Designing a minibinder against a Kiloniella laminariae PAS domain protein

A helical proline, flanked by methionine and phenylalanine in nearby loops, marked this site on a PAS domain-containing protein from Kiloniella laminariae. All structures and binding outcomes here came from computer prediction, not measurement.

Target sequence: MYNVKDILDCSETGDVTRHWLYLTQTGVVPSLSDMDPVHFPKALPHISLFKYNPEDDDYYCRLAGEDVSNAHSIRMKGKNLSVLYPDEQFKTIRMHWNSVRSRKEALVVSCELHHSVKIIPSLHVILPLKEDESDELVMSISVYRYDVDYFHNDDVSRSYKYTYITDEIRQSLLNS

Starting binder, 78 residues: MTKANLLRYLYRKARNPEIRDVIRVLYDWYTGSDDPDDDPDADFDPDFDPDFDDLDDDLDDFYDFLDSLSDFFRRLEQ

Computed backbone of the complex, before any changes:
């Protein structure tokens, strides 16, 4: 299992997370335009950006890097989150992403996938963003160590660790 | 020159699929397009053909190039 400090040491998640944390100094959700993706190029293959649709309580994928799309074995851009996952996984992800938006805090997810005798880790950072006054976005940076679709495999089990980056953790990370 | 036009140009020159993926994500980011059929190759102008060498296939060198591109993009926004 990864911890919150491991995000900053991971080349795929570290630069984008530092960038976001710098912009949020007082519980302010940054706008998408405040983020400059040329400053975190190693994250880009692992990024997916979703727009929240309150009418459906669902998330629409606006863009996604190839590494994250390959893990799902589907082109993610233009798809709703509800299409990308089986219903129970979708409901759990939606609950956490809704919490990320309401808390205005980044979420770190450490996942261990158990398939046969293999344990395959993944690390995720979930960042709230806004676009315009009323549009809410969620950016996911996902580091998978697999490129086949385990999401629809009935023979796997998953364990998760969820850690919100609270104001206290944010201050500790920025001061280190 | 706009960020989108430069990214279309770079995408056509890049041969490394990892580099092409990064450029495609940047293109979607800066254009704001959520249309899954919009890609950097779609609006190619066949009359514009600058004589540039291929982009470096080394991903680390491309990341260093992006730092230079970041300075260029900031100038475009002024």
């Amino acid at each position: 299992m990864y911890n919150v400090k491991d995000i900053l040491d991971c080349s795929e998640t570290g630069d984008v997370t530092r960038h976001w944390l710098y912009l949020t100094q007082t519980g302010v959700v940054p706008s998408l335009s405040d983020m400059d993706p040329v400053h975190f190029p190693k994250a880009l293959p692992h990024i997916s950006l979703f727009k929240y649709n309150p009418e459906d309580d669902d998330y629409y994928c606006r863009l996604a890097g190839e590494d994250v799309s390959n893990a799902h074995s589907i082109r993610m851009k233009g798809k709703n989150l509800s299409v990308l996952y089986p219903d129970e996984q979708f409901k759990t992800i939606r609950m956490h992403w809704n919490s990320v938006r309401s808390r205005k805090e980044a979420l770190v997810v450490s996942c261990e996938l158990h398939h046969s005798v293999k344990i395959i880790p993944s690390l995720h950072v979930i960042l709230p963003l806004k676009e315009d006054e009323s549009d809410e976005l969620v950016m996911s940076i996902s580091v998978y160590r697999y490129d086949v679709d385990y999401f629809h495999n009935d023979d796997v089990s998953r364990s998760y660790k969820y850690t919100y980056i609270t104001d206290e953790i944010r201050q500790s990370l920025l001061n280190s | 020159m706009t960020k989108a036009n430069l990214l279309r140009y770079l995408y056509r020159k890049a041969r490394n699929p990892e580099i092409r993926d990064v450029i495609r994500v940047l293109y979607d980011w800066y254009t704001g397009s959520d249309d899954p059929d919009d890609d950097p190759d779609a609006d190619f102008d066949p009359d514009f053909d600058p004589d540039f060498d291929d982009l470096d296939d080394d991903l680390d060198d491309f990341y260093d190039f992006l730092d230079s591109l970041s300075d260029f993009f900031r100038r475009l926004e002024q």

That proline, target P37, met L26, W29 and Y30 from the binder's second helix. The binder's third helix lay against target V38, P41 and K42. Each variant was compared with the parent sequence, the best design up to that point.

1. F to L at position 73 and R to E at position 74, in the third helix, left predicted affinity about the same. The smaller leucine lost the contact with target V38, and E74 sat near the like charge of target D36. Both changes seemed tolerable, but neither was kept.

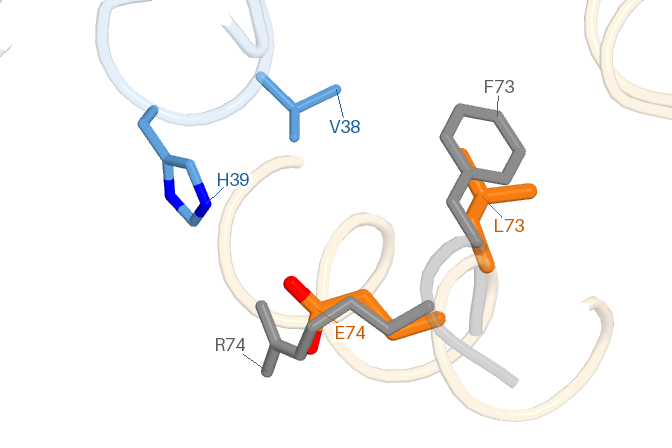
Binder F73L and R74E near target V38 and H39, with old side chains gray, new ones orange and target residues blue. Here and below, any dashes link polar atoms that lie close in one sampled model; some don't hold up in repeat predictions, and the text doesn't count them.

2. This variant combined D to H at position 21, Y to F at 63, S to D at 68 and F to D at 72. It ranked level with the parent sequence, which stayed. H21 removed a like-charge pairing with target E66 but lost the hydrogen bond to its backbone, possibly an even trade. F63 left target P41 and K42, while binder F65 reached P41. Positions 68 and 72 had no lasting contacts.

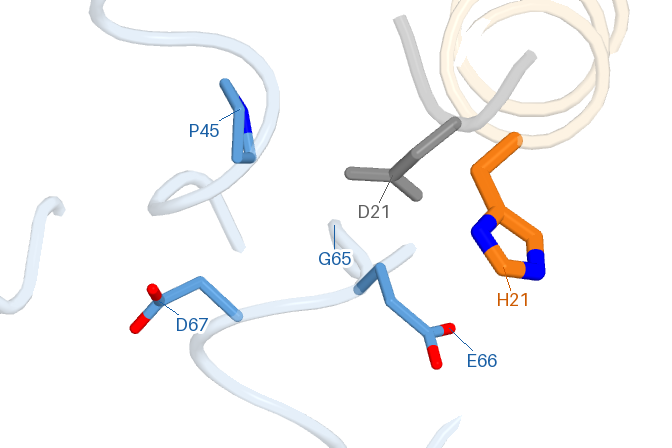
Binder D21H beside target P45, G65, E66 and D67.

3. With R to K at position 24 and D to G at 28, both in the second helix, the ranking hardly moved and nothing was carried forward. Glycine gave up the salt bridge to target K77 and only grazed target L63. Binder D34 and V25 picked up contacts with K77 and L63, respectively, which may have compensated.

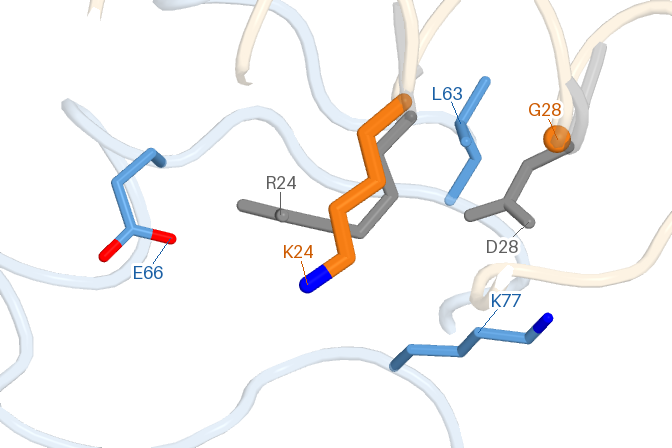
Binder D28G and R24K with target L63, E66 and K77.

4. V to Y at position 25, W to V at 29 and S to D at 33 ranked far worse and were discarded. No reliable complex was predicted. W29 had nestled among target L32, M35, P37, F40, L63 and M139, a space valine could hardly fill. Tyrosine might also have crowded target L44, so the loss could not be pinned on one mutation.

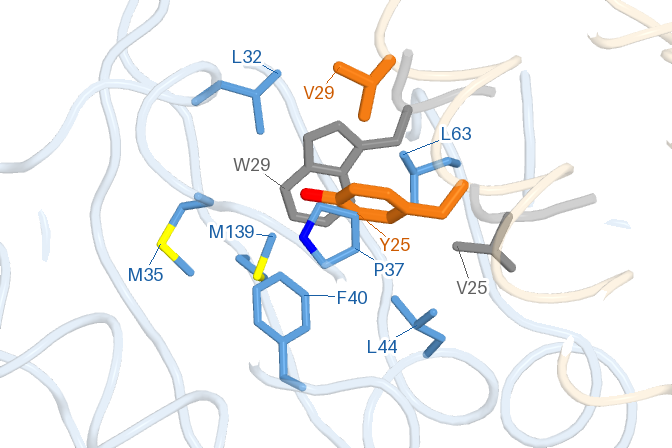
Binder W29V and V25Y with target L32, M35, P37, F40, L44, L63 and M139.

5. Predicted affinity was essentially unchanged by R to W at position 24, L to I at 26 and D to E at 67. I26 added target V38 to leucine's contacts with P37 and L44, and binder W29 traded target M35 for L44 and I47. Neither W24 nor E67 engaged the target. The parent sequence remained.

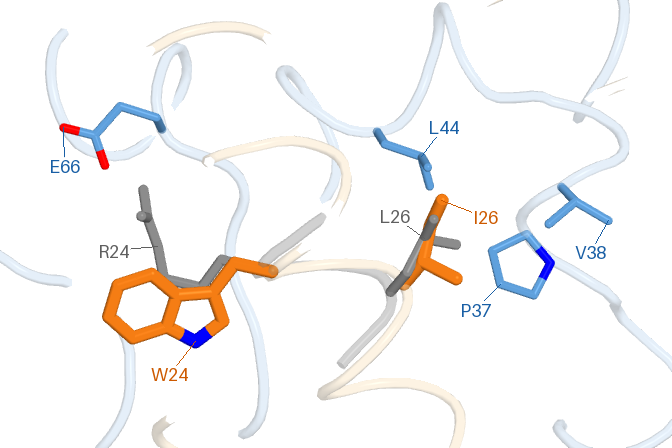
Binder L26I and R24W near target P37, V38, L44 and E66.

6. L to M at position 26, with R to E at 75, ranked better and became the parent sequence. Methionine lay against target P37, V38 and L44, while binder W29 gained L44 and I47. Binder position 75 made no lasting contact either way. A flexible, unbranched chain may have fitted this hydrophobic surface well, but isoleucine had made similar contacts without a gain, and E75 could have contributed.

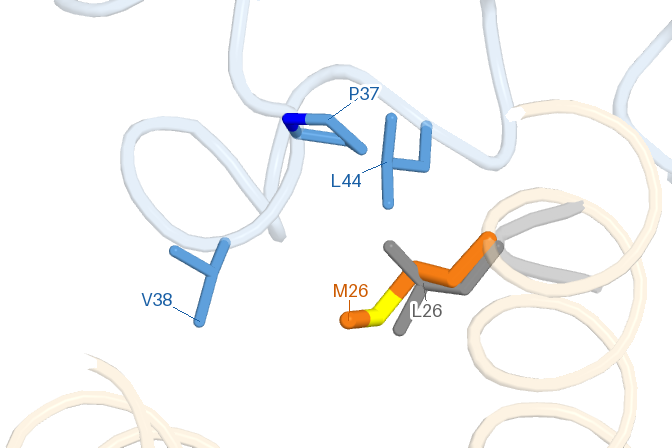
Binder L26M against target P37, V38 and L44.

7. Y to H at position 30, D to W at 34 and Y to W at 63 gave lower predicted affinity and were dropped. H30 lost tyrosine's hydrogen bond to target D36 and its contact with P37. In the loop, W34 lost target Y60 and R62, and neighbouring backbone hydrogen bonds to K77 disappeared. W63 formed a hydrogen bond to the backbone of target V38, apparently too little to offset this.

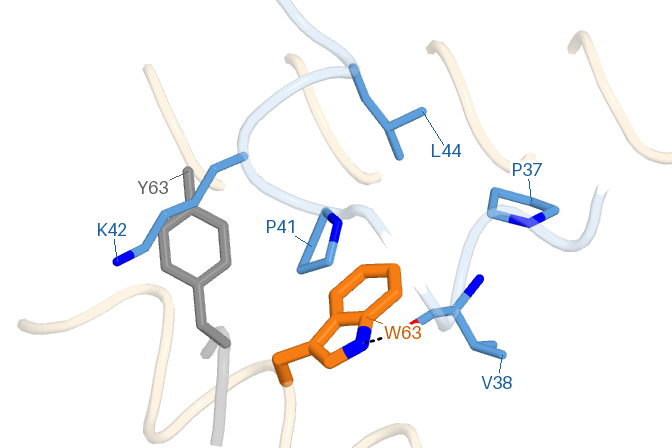
Binder Y63W near target P37, V38, P41, K42 and L44.

8. The variant with W to Y at position 29 and Y to I at 30 ranked worse, leaving the parent sequence in place. Y29 hydrogen-bonded to the backbone of target L32 and M35, but its smaller ring no longer reached L44 or I47. I30 still touched target P37 but had no hydroxyl to offer D36. Either loss might have mattered.

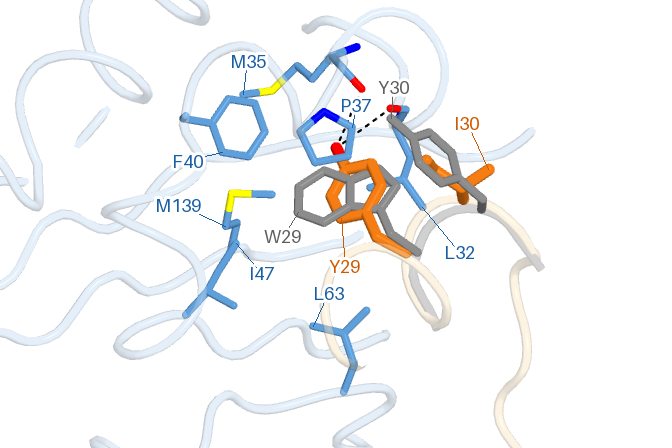
Binder W29Y and Y30I with target L32, M35, P37, F40, I47, L63 and M139.

9. L to K at position 66 and F to V at 72 made no real difference to the ranking and were not kept. Binder K66 and Y63 both lost target P41, while V72 came to rest on V38 and P41. The third helix seemed able to cover this patch with other residues.

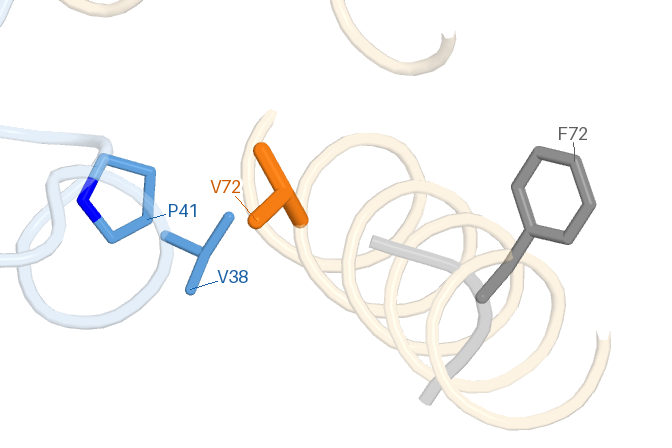
Binder F72V by target V38 and P41, with the old binder laid onto the new pose.

10. After D to P at position 28 and Y to R at 63, predicted affinity was far lower, and the variant was rejected. It had no dependable pose. Glycine had already removed the salt bridge to target K77 at little cost, so proline distorting the helix beside W29 was a likelier cause. Arginine might also have been repelled by target K42, which Y63 had touched.

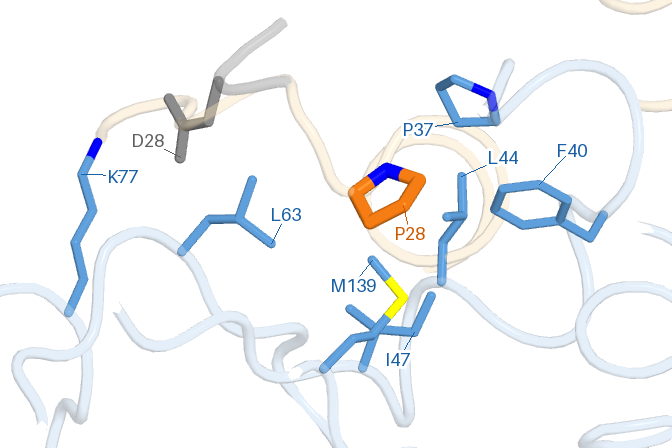
Binder D28P with target P37, L63 and K77 among the residues drawn, the variant laid onto the earlier design's pose.

11. D to R at position 21, W to M at 29, Y to N at 30 and R to L at 74 together ranked far worse and were set aside. The binder could not be placed with confidence. Removing both aromatic rings around target P37 probably cost much of the buried surface, though the other two mutations were not tested apart.

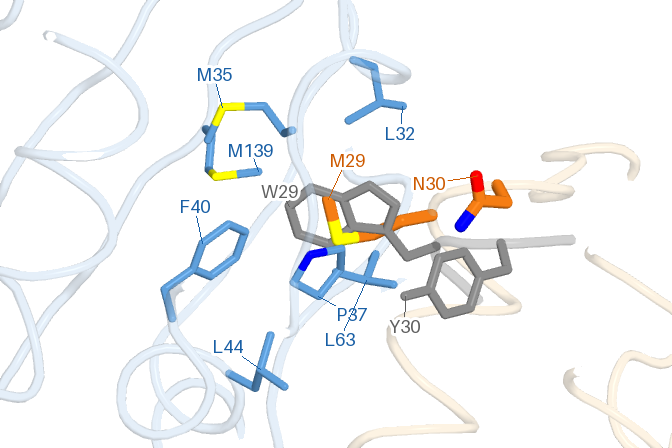
Binder W29M and Y30N with target L32, M35, P37, F40, L44, L63 and M139.

12. Next came I to Q at position 19, F to N at 44, S to A at 68 and F to A at 72. Predicted affinity was higher, making this the new parent sequence. None of these positions held a target contact before or after. Elsewhere, binder D21 gained target P45, V25 gained L63, and the G32 backbone hydrogen-bonded to K77, while a few other contacts lapsed. The benefit may have come indirectly, through the binder's fold.

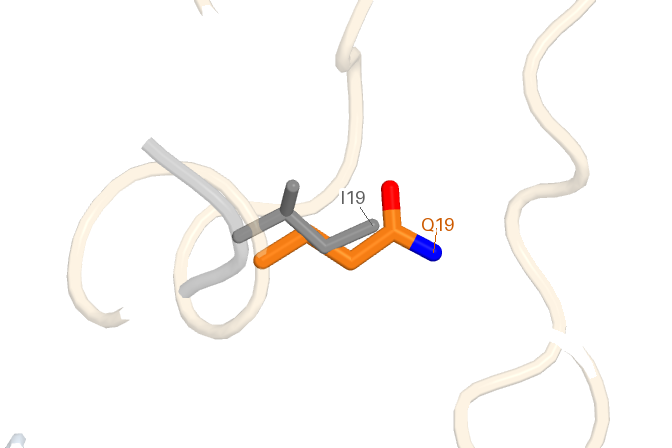
Binder I19Q, with no target residue close enough to draw.

13. R to A at position 24, M to L at 26, Y to F at 63 and S to N at 70 ranked worse and were not adopted. In the parent sequence R24 now formed a salt bridge with target E66, which alanine could not. L26 kept target P37 and L44 but lost methionine's reach to V38 and P41. F63 and N70 preserved their contacts, so the first two mutations were the likelier causes.

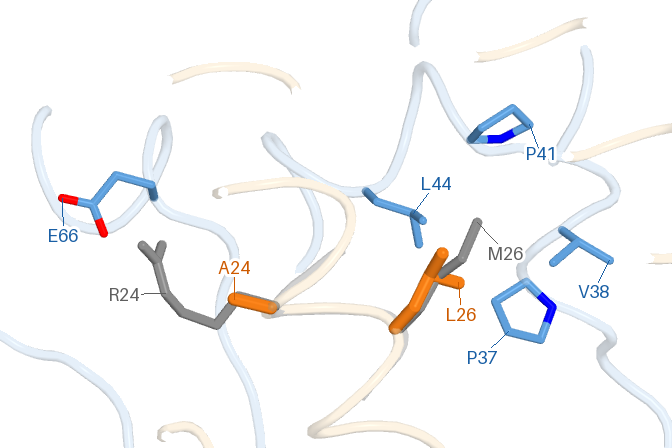
Binder M26L and R24A with target P37, V38, P41, L44 and E66.

14. Predicted affinity was lower with V to I at position 25, M to F at 26 and R to E at 74, so the parent sequence stood. I25 traded target L63 for G65, and F26 lost P41. Binder D21 and V22 also lost target P45, suggesting that the bulkier side chains had shifted the second helix. E74 made no lasting contact.

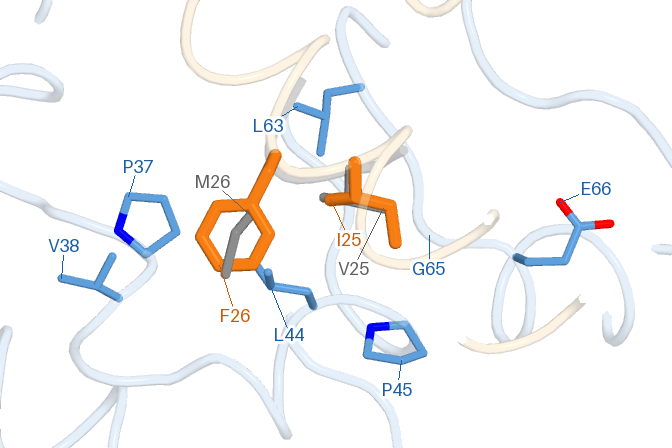
Binder M26F and V25I with target P37, V38, L44, P45, L63, G65 and E66.

15. L to F at position 6, P to F at 50 and D to G at 56 ranked better and were kept. These positions, in the first helix and a loop, had no steady target contacts before or after, so the interface did not explain the gain.

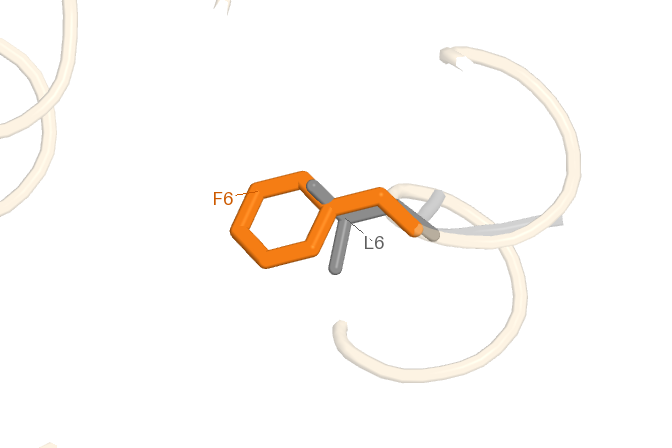
Binder L6F, with no target residue near enough to show.

Variant 15, which carried the mutations of variants 6 and 12, was the best overall. It ranked far better than the start and had a confidently predicted interface.

Final sequence: MTKANFLRYLYRKARNPEQRDVIRVMYDWYTGSDDPDDDPDADNDPDFDFDFDDLGDDLDDFYDFLDALSDAFRELEQ

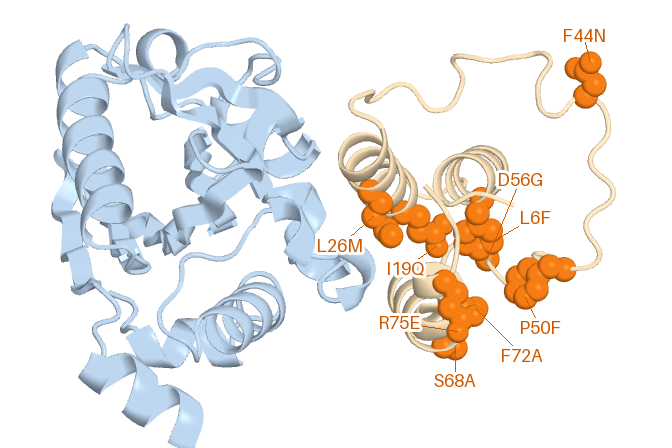
The final complex, with the target pale blue, the binder pale orange and side chains that differ from the start as orange spheres.

The predictions favored a hydrophobic second helix: tryptophan at binder position 29 among target L32, M35, P37, F40, L44, L63 and M139, flexible methionine at 26, compact valine at 25, and tyrosine at 30 to hydrogen-bond with target D36. Around it, binder R24 and D28 paired with target E66 and K77, though both could be replaced in some backgrounds. Binder Y63, L66, S70 and F73 covered target V38, P41 and K42, a more forgiving patch that suited mostly nonpolar side chains. Positions away from the interface were also worth varying. Since mutations always came in groups, the warnings were inferences: the predictions argued against shrinking W29, replacing Y30, adding bulk at 25 and 26, or putting proline in the second helix.